An aspartate near the amino terminus of the target, an HNH nuclease domain-containing protein from Myxococcota, placed a negative charge among the largely nonpolar side chains of a short helix. A 74-residue minibinder faced this helix and the neighbouring surface with its own second and third helices.

Target sequence: MILDIVATDATFERTEIRGQPAWVGKCIHCLSHVVVGLDGEPIQRATIEHIVPRTHGGTDALDNLALACGRCNALKGMRLDARRRDDPKLVAIIERLRERKASRLRGAGT

Starting binder sequence: MTKEELIELIRREARAGGVSERIFANAAEVLRVYGYRPAIPFLEFWKEAPGLSERKKRALRAMIELTEEALRAQ

This is the structural model for those sequences.
Amino acid sequence: MILDIVATDATFERTEIRGQPAWVGKCIHCLSHVVVGLDGEPIQRATIEHIVPRTHGGTDALDNLALACGRCNALKGMRLDARRRDDPKLVAIIERLRERKASRLRGAGT
Amino acid sequence: MTKEELIELIRREARAGGVSERIFANAAEVLRVYGYRPAIPFLEFWKEAPGLSERKKRALRAMIELTEEALRAQ
Repeated sequence: MILDIVATDATFERTEIRGQPAWVGKCIHCLSHVVVGLDGEPIQRATIEHIVPRTHGGTDALDNLALACGRCNALKGMRLDARRRDDPKLVAIIERLRERKASRLRGAGT
Repeated sequence: MTKEELIELIRREARAGGVSERIFANAAEVLRVYGYRPAIPFLEFWKEAPGLSERKKRALRAMIELTEEALRAQ
């Protein structure tokens, strides 16, 4: 599943880190770098982020998934999962994440 | 060929594809949700995947070609 996210996200580029090939892209939340091995192994606590949280009916469909750094994933779990589904702040965050994922799709603008 | 017809063709290939059913199932979802433009680089991403059988490489190439043709025909 991680490589499927990388395959859709234009911020992820194949590069070398200390002579080892990896995918390096951007966290969906804070835009810090996220590193994933060529086989999809998460590095430095890269994790799968559900744009709509599972506790709020979010699915595992690819359109609901992105990559996040470990810090943002921990902060999201503490803050967002506790909010009610109709909380305007949660709704605004979800919409911003959807827009960002759409703007980062490979092939956009061609 | 319609977008819906191409989506179904890709889904059939997922069912026929053996161990890589997820790649084609996800390609169909990329096409359904995001359209032709992102579906092409998604499929192309997997062309160089290690361990991909020649049958699966041929299927990827065929799906890329059909998707490119559909994009140009729209």

That aspartate was the target's Asp4. Each trial made one mutation in the baseline, meaning the best design up to that point. All structures and effects on binding came from computation, not experiment.

## Trial 1: Glutamate at position 34

Glutamate in place of Tyr34 was predicted to be highly detrimental to binding. The tyrosine, on the binder's second helix, had rested against the target's Asp63 and Leu105, whereas the variant could not be placed reliably. A carboxylate probably suited neither the acidic neighbour nor the nonpolar one.

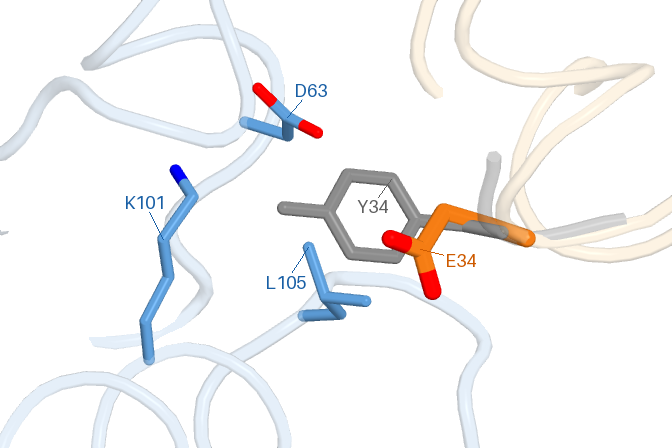
Glutamate (orange) in place of Tyr34 (gray), with the target's Asp63, Lys101 and Leu105 in blue. The close-ups each come from a single predicted structure, whose polar contacts are dashed; a bond that most other predictions lack is treated as absent in the text.

## Trial 2: Arginine at position 34

With arginine in place of Tyr34, predicted affinity fell far below the baseline. A positive charge might have complemented the target's Asp63, but no convincing complex emerged. Since both charges fared badly, loss of the ring against Asp63 and Leu105 was the likelier cause.

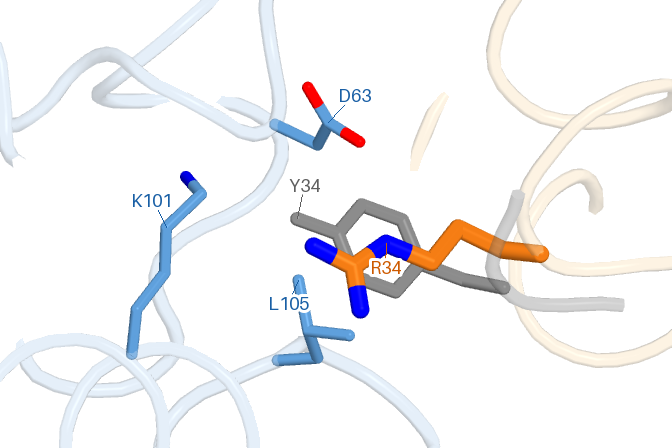
Arginine in place of Tyr34, beside the target's Asp63, Lys101 and Leu105.

## Trial 3: Tyrosine at position 45

Tyrosine in place of Phe45 greatly weakened the modelled complex. From the third helix, the phenylalanine had contacted a hydrophobic patch formed by the target's Val6, Ala7 and Trp23. The variant's position was uncertain, but its added hydroxyl may have been too bulky or too polar to bury there.

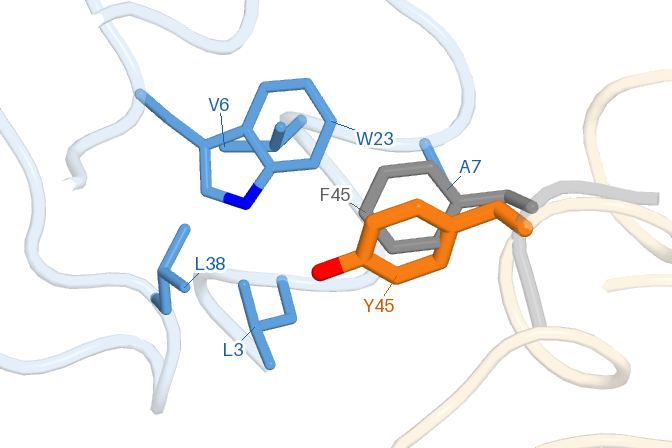
Tyrosine in place of Phe45, overlaid on the earlier design's pose near the target's Val6, Ala7 and Trp23.

## Trial 4: Isoleucine at position 34

The variant with isoleucine in place of Tyr34 looked, by computation, like a much worse binder than the baseline. It had no well-defined binding mode. Hydrophobicity alone seemed insufficient, perhaps because a short, branched side chain could not span the target's Asp63 and Leu105 as the ring had.

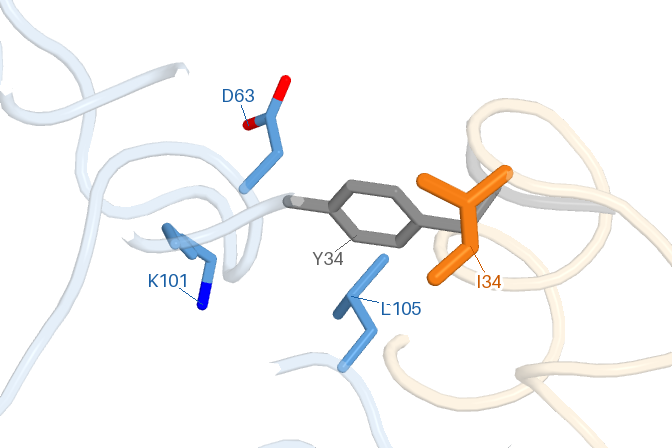
Isoleucine in place of Tyr34, overlaid on the earlier design's pose with the target's Asp63, Lys101 and Leu105.

## Trial 5: Valine at position 46

With valine in place of Trp46, the binder was expected to bind far worse. The broad indole on the third helix had covered the target's Leu3 and Asp4. Valine presumably offered too little surface to replace it, although the modelled arrangement was too doubtful to confirm this.

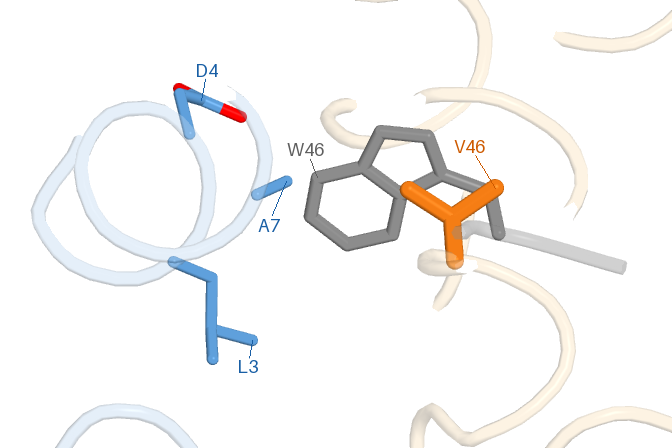
Valine in place of Trp46, with the target's Leu3, Asp4 and Ala7.

## Trial 6: Histidine at position 22

Against the baseline, the variant with histidine in place of Arg22 ranked far higher for predicted binding. The arginine, on the second helix, had formed a salt bridge with the target's Asp4, and histidine made a hydrogen bond to the same residue. A shorter, less flexible side chain may have cost less to hold in place, though this exchange alone did not explain so large a gain. The mutation was carried forward.

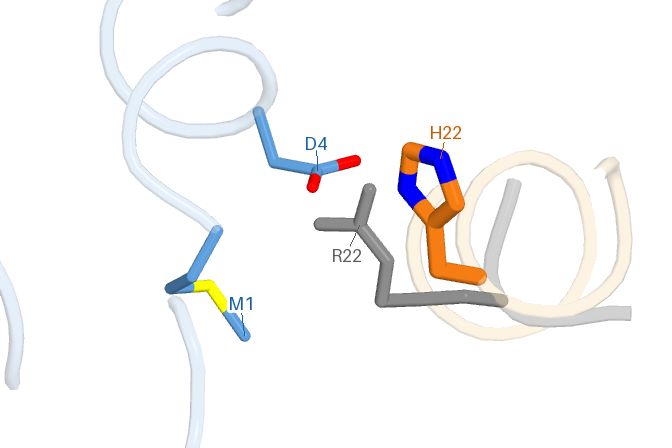
Histidine in place of Arg22, with the target's Met1 and Asp4.

## Trial 7: Glutamine at position 37

Glutamine in place of Arg37 was strongly detrimental to computed binding, relative to the new baseline. At this third-helix position, both side chains lay against the target's Thr110 and hydrogen-bonded to its backbone, and glutamine added a further hydrogen bond to that residue.

Elsewhere, the binder's Glu29 gained contacts with the target's Ala61 and Leu62, while the binder's Val33, Phe42 and Trp46 lost contact with the target's Asp63, Asp4 and Ala7, respectively. The lost packing may have outweighed the new interactions.

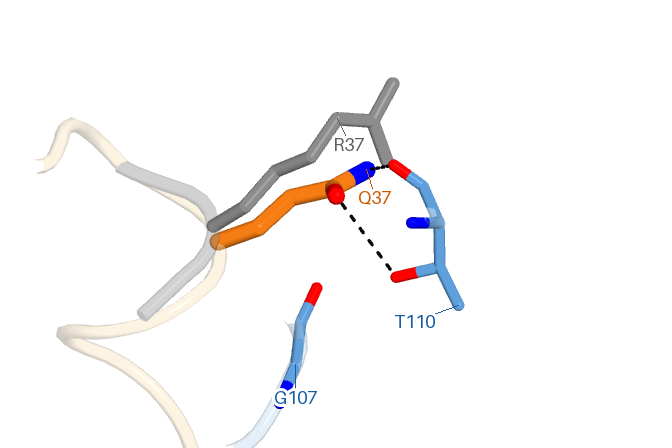
Glutamine in place of Arg37, with the target's Gly107 and Thr110.

## Trial 8: Alanine at position 41

Predicted affinity decreased with alanine in place of Pro41. Either residue touched the target's Arg106 from the third helix. The binder's Glu29 again gained the target's Ala61 and Leu62 as partners, but the binder's Asn26, Pro38 and Trp46 no longer packed against the target's Asp4, Leu105 and Ala7, respectively. The rigid proline may have helped set how the helices met the target.

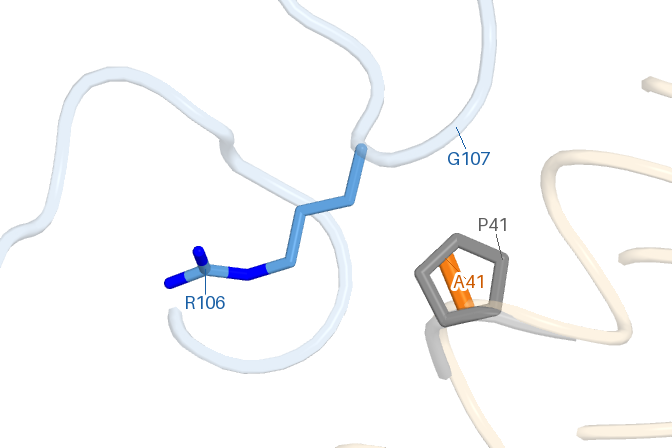
Alanine in place of Pro41, with the target's Arg106 and Gly107.

## Trial 9: Alanine at position 34

Alanine in place of Tyr34 left the modelled complex much weaker. In this baseline the tyrosine reached the target's Asp63, Lys101 and Leu105, and without it no dependable placement was found. A methyl group probably left most of that surface uncovered.

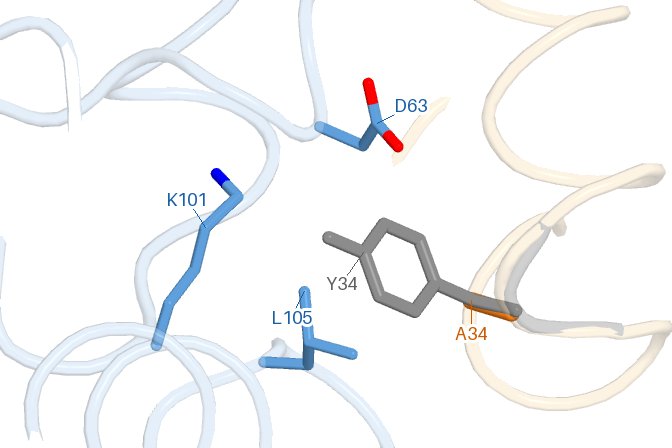
Alanine in place of Tyr34, overlaid on the earlier design's pose beside the target's Asp63, Lys101 and Leu105.

## Trial 10: Asparagine at position 29

The variant with asparagine in place of Glu29 looked like a better binder than the baseline in the prediction. The glutamate, on the second helix, had no consistent partner on the target. Asparagine settled against the target's Asp63 and hydrogen-bonded to both its backbone and its side chain, while the binder's Tyr34 gained contact with the target's Ala102.

An amide can donate hydrogen bonds to a carboxylate that would repel glutamate, which plausibly explained the gain. Asn29 joined His22 in the baseline.

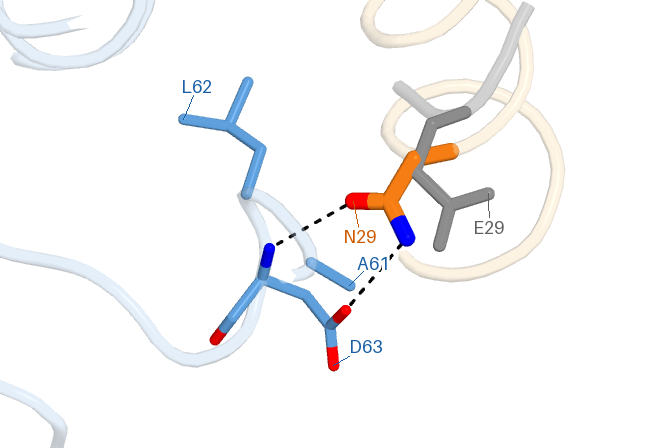
Asparagine in place of Glu29, with the target's Ala61, Leu62 and Asp63.

## Trial 11: Serine at position 42

With serine in place of Phe42, the binder was expected to bind much worse. This third-helix ring had bridged Asp4, Ala7 and Thr8 on the target's helix and Leu62 on its loop. The variant gave no trustworthy complex, probably because a small polar side chain could not fill that space.

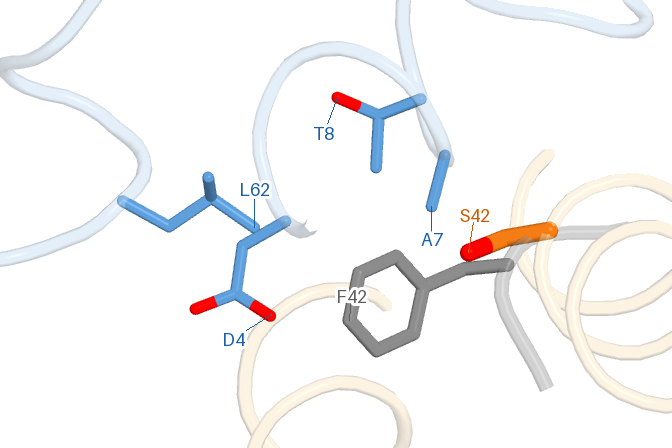
Serine in place of Phe42, with the target's Asp4, Ala7, Thr8 and Leu62.

## Trial 12: Phenylalanine at position 32

Compared with the baseline, phenylalanine in place of Arg32 ranked far lower for predicted binding. The arginine, on the second helix, had only grazed the target's Asp63, and the variant's placement was unresolved, so contacts did not explain the result. Longer-range attraction to Asp63 may have been lost.

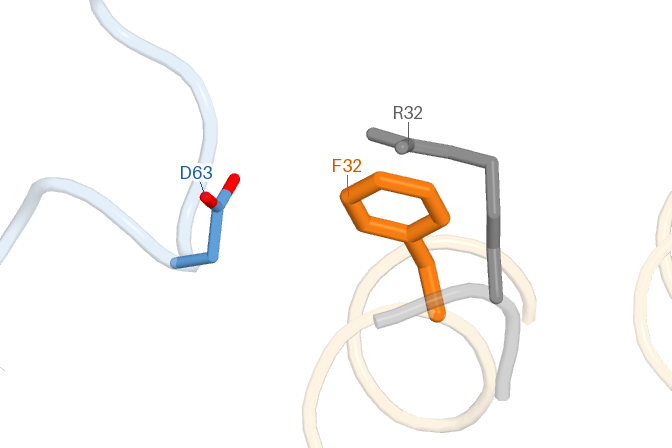
Phenylalanine in place of Arg32, overlaid on the earlier design's pose near the target's Asp63.

## Trial 13: Isoleucine at position 42

Isoleucine in place of Phe42 was computed to be very detrimental to binding. It kept the ring's contacts with the target's Ala7 and Thr8 but not those with Asp4 and Leu62. The binder's His22 also lost its hydrogen bond to the target's Asp4, and Tyr34 parted from the target's Lys101. Incomplete filling here apparently loosened other parts of the interface.

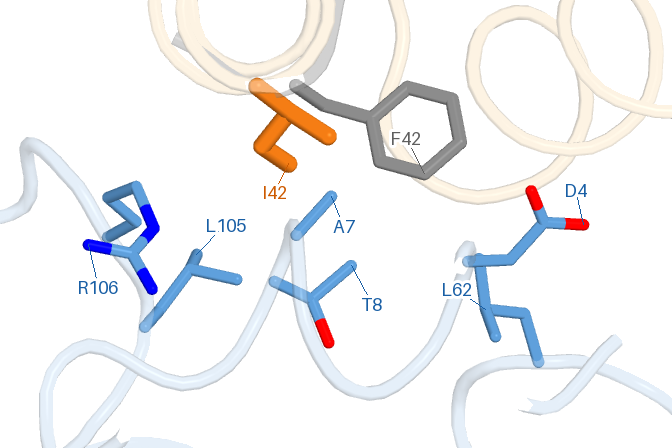
Isoleucine in place of Phe42, with target residues including Asp4, Ala7, Thr8 and Leu62.

## Trial 14: Valine at position 38

Predicted affinity was roughly maintained with valine in place of Pro38. Both compact side chains met the target's Leu105 from the third helix, suggesting that either could serve. The binder's Phe45 gained contact with the target's Leu3, while the binder's Tyr34 and Trp46 lost the target's Ala102 and Ala7, respectively. The baseline kept its proline.

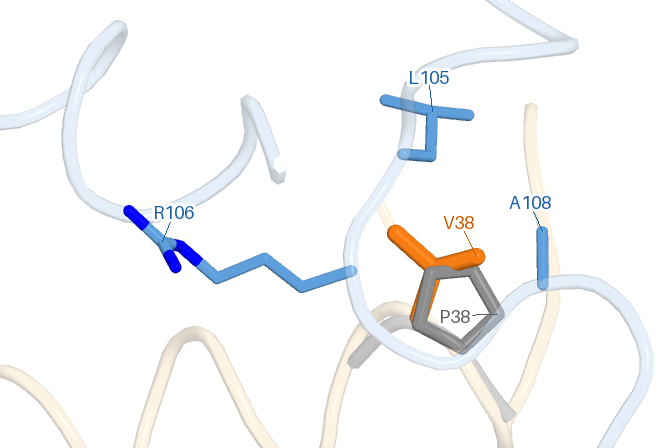
Valine in place of Pro38, with the target's Leu105, Arg106 and Ala108.

## Trial 15: Lysine at position 33

Lysine in place of Val33 weakened the modelled complex. Like valine, it leaned on the target's Asp63 from the second helix, and no salt bridge appeared despite the opposite charges. The binder's Trp46 lost the target's Ala7, but that had also happened without penalty in the preceding trial, so the contacts left the decline unexplained.

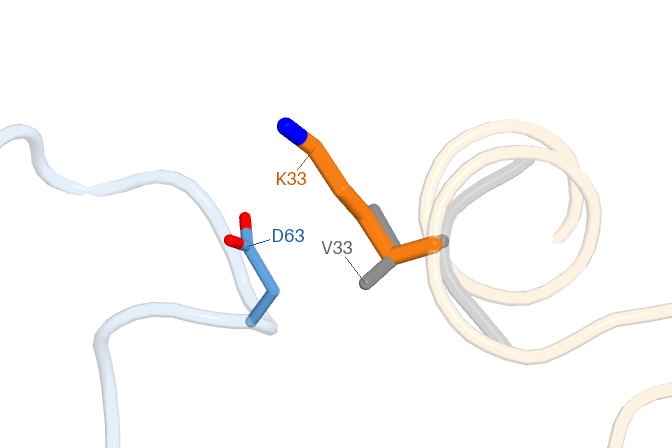
Lysine in place of Val33, with the target's Asp63.

## Trial 16: Leucine at position 42

The variant with leucine in place of Phe42 was predicted to be a much poorer binder than the baseline. It could not be positioned with confidence. Even this sizeable hydrophobic residue seemed unable to replace a flat ring among the target's Asp4, Ala7, Thr8 and Leu62.

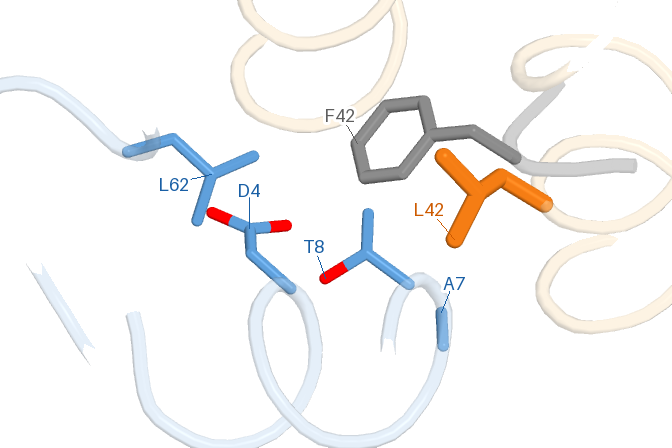
Leucine in place of Phe42, with the target's Asp4, Ala7, Thr8 and Leu62.

## What the predictions favored

The best design carried histidine in place of Arg22 and asparagine in place of Glu29. It ranked far above the start for predicted binding, and its interface was modelled with confidence.

Final binder sequence: MTKEELIELIRREARAGGVSEHIFANAANVLRVYGYRPAIPFLEFWKEAPGLSERKKRALRAMIELTEEALRAQ

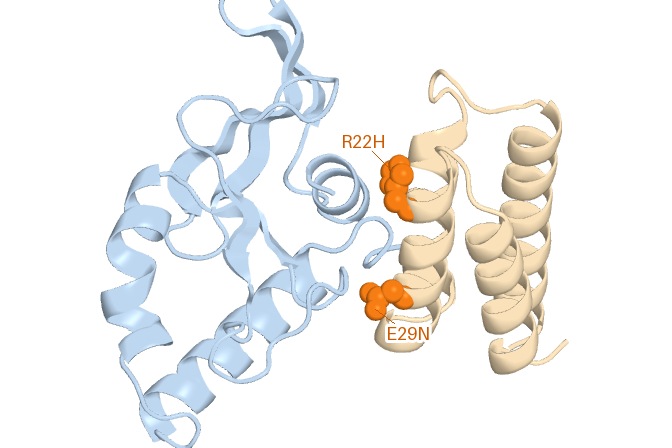
The final complex, with the target in pale blue, the binder in pale orange and its altered side chains, His22 and Asn29, as orange spheres.

The predictions favored aromatic side chains at four binder positions. Tyr34 lay across the target's Asp63, Lys101, Ala102 and Leu105, and Phe42 linked the target's amino-terminal helix to its Leu62. Phe45 covered the target's Val6, Ala7 and Trp23, and Trp46 its Leu3, Asp4 and Ala7.

Around these rings, the target's aspartates were best served by compact hydrogen-bond donors: the binder's His22 and the unvaried Asn26 for Asp4, and Asn29 for Asp63. The predictions also favored keeping the binder's Arg32, Val33, Arg37 and Pro41, while position 38 accepted proline or valine. They argued against trading the rings for nonaromatic side chains, adding a hydroxyl to Phe45, or assuming that a positive charge beside an aspartate must improve binding.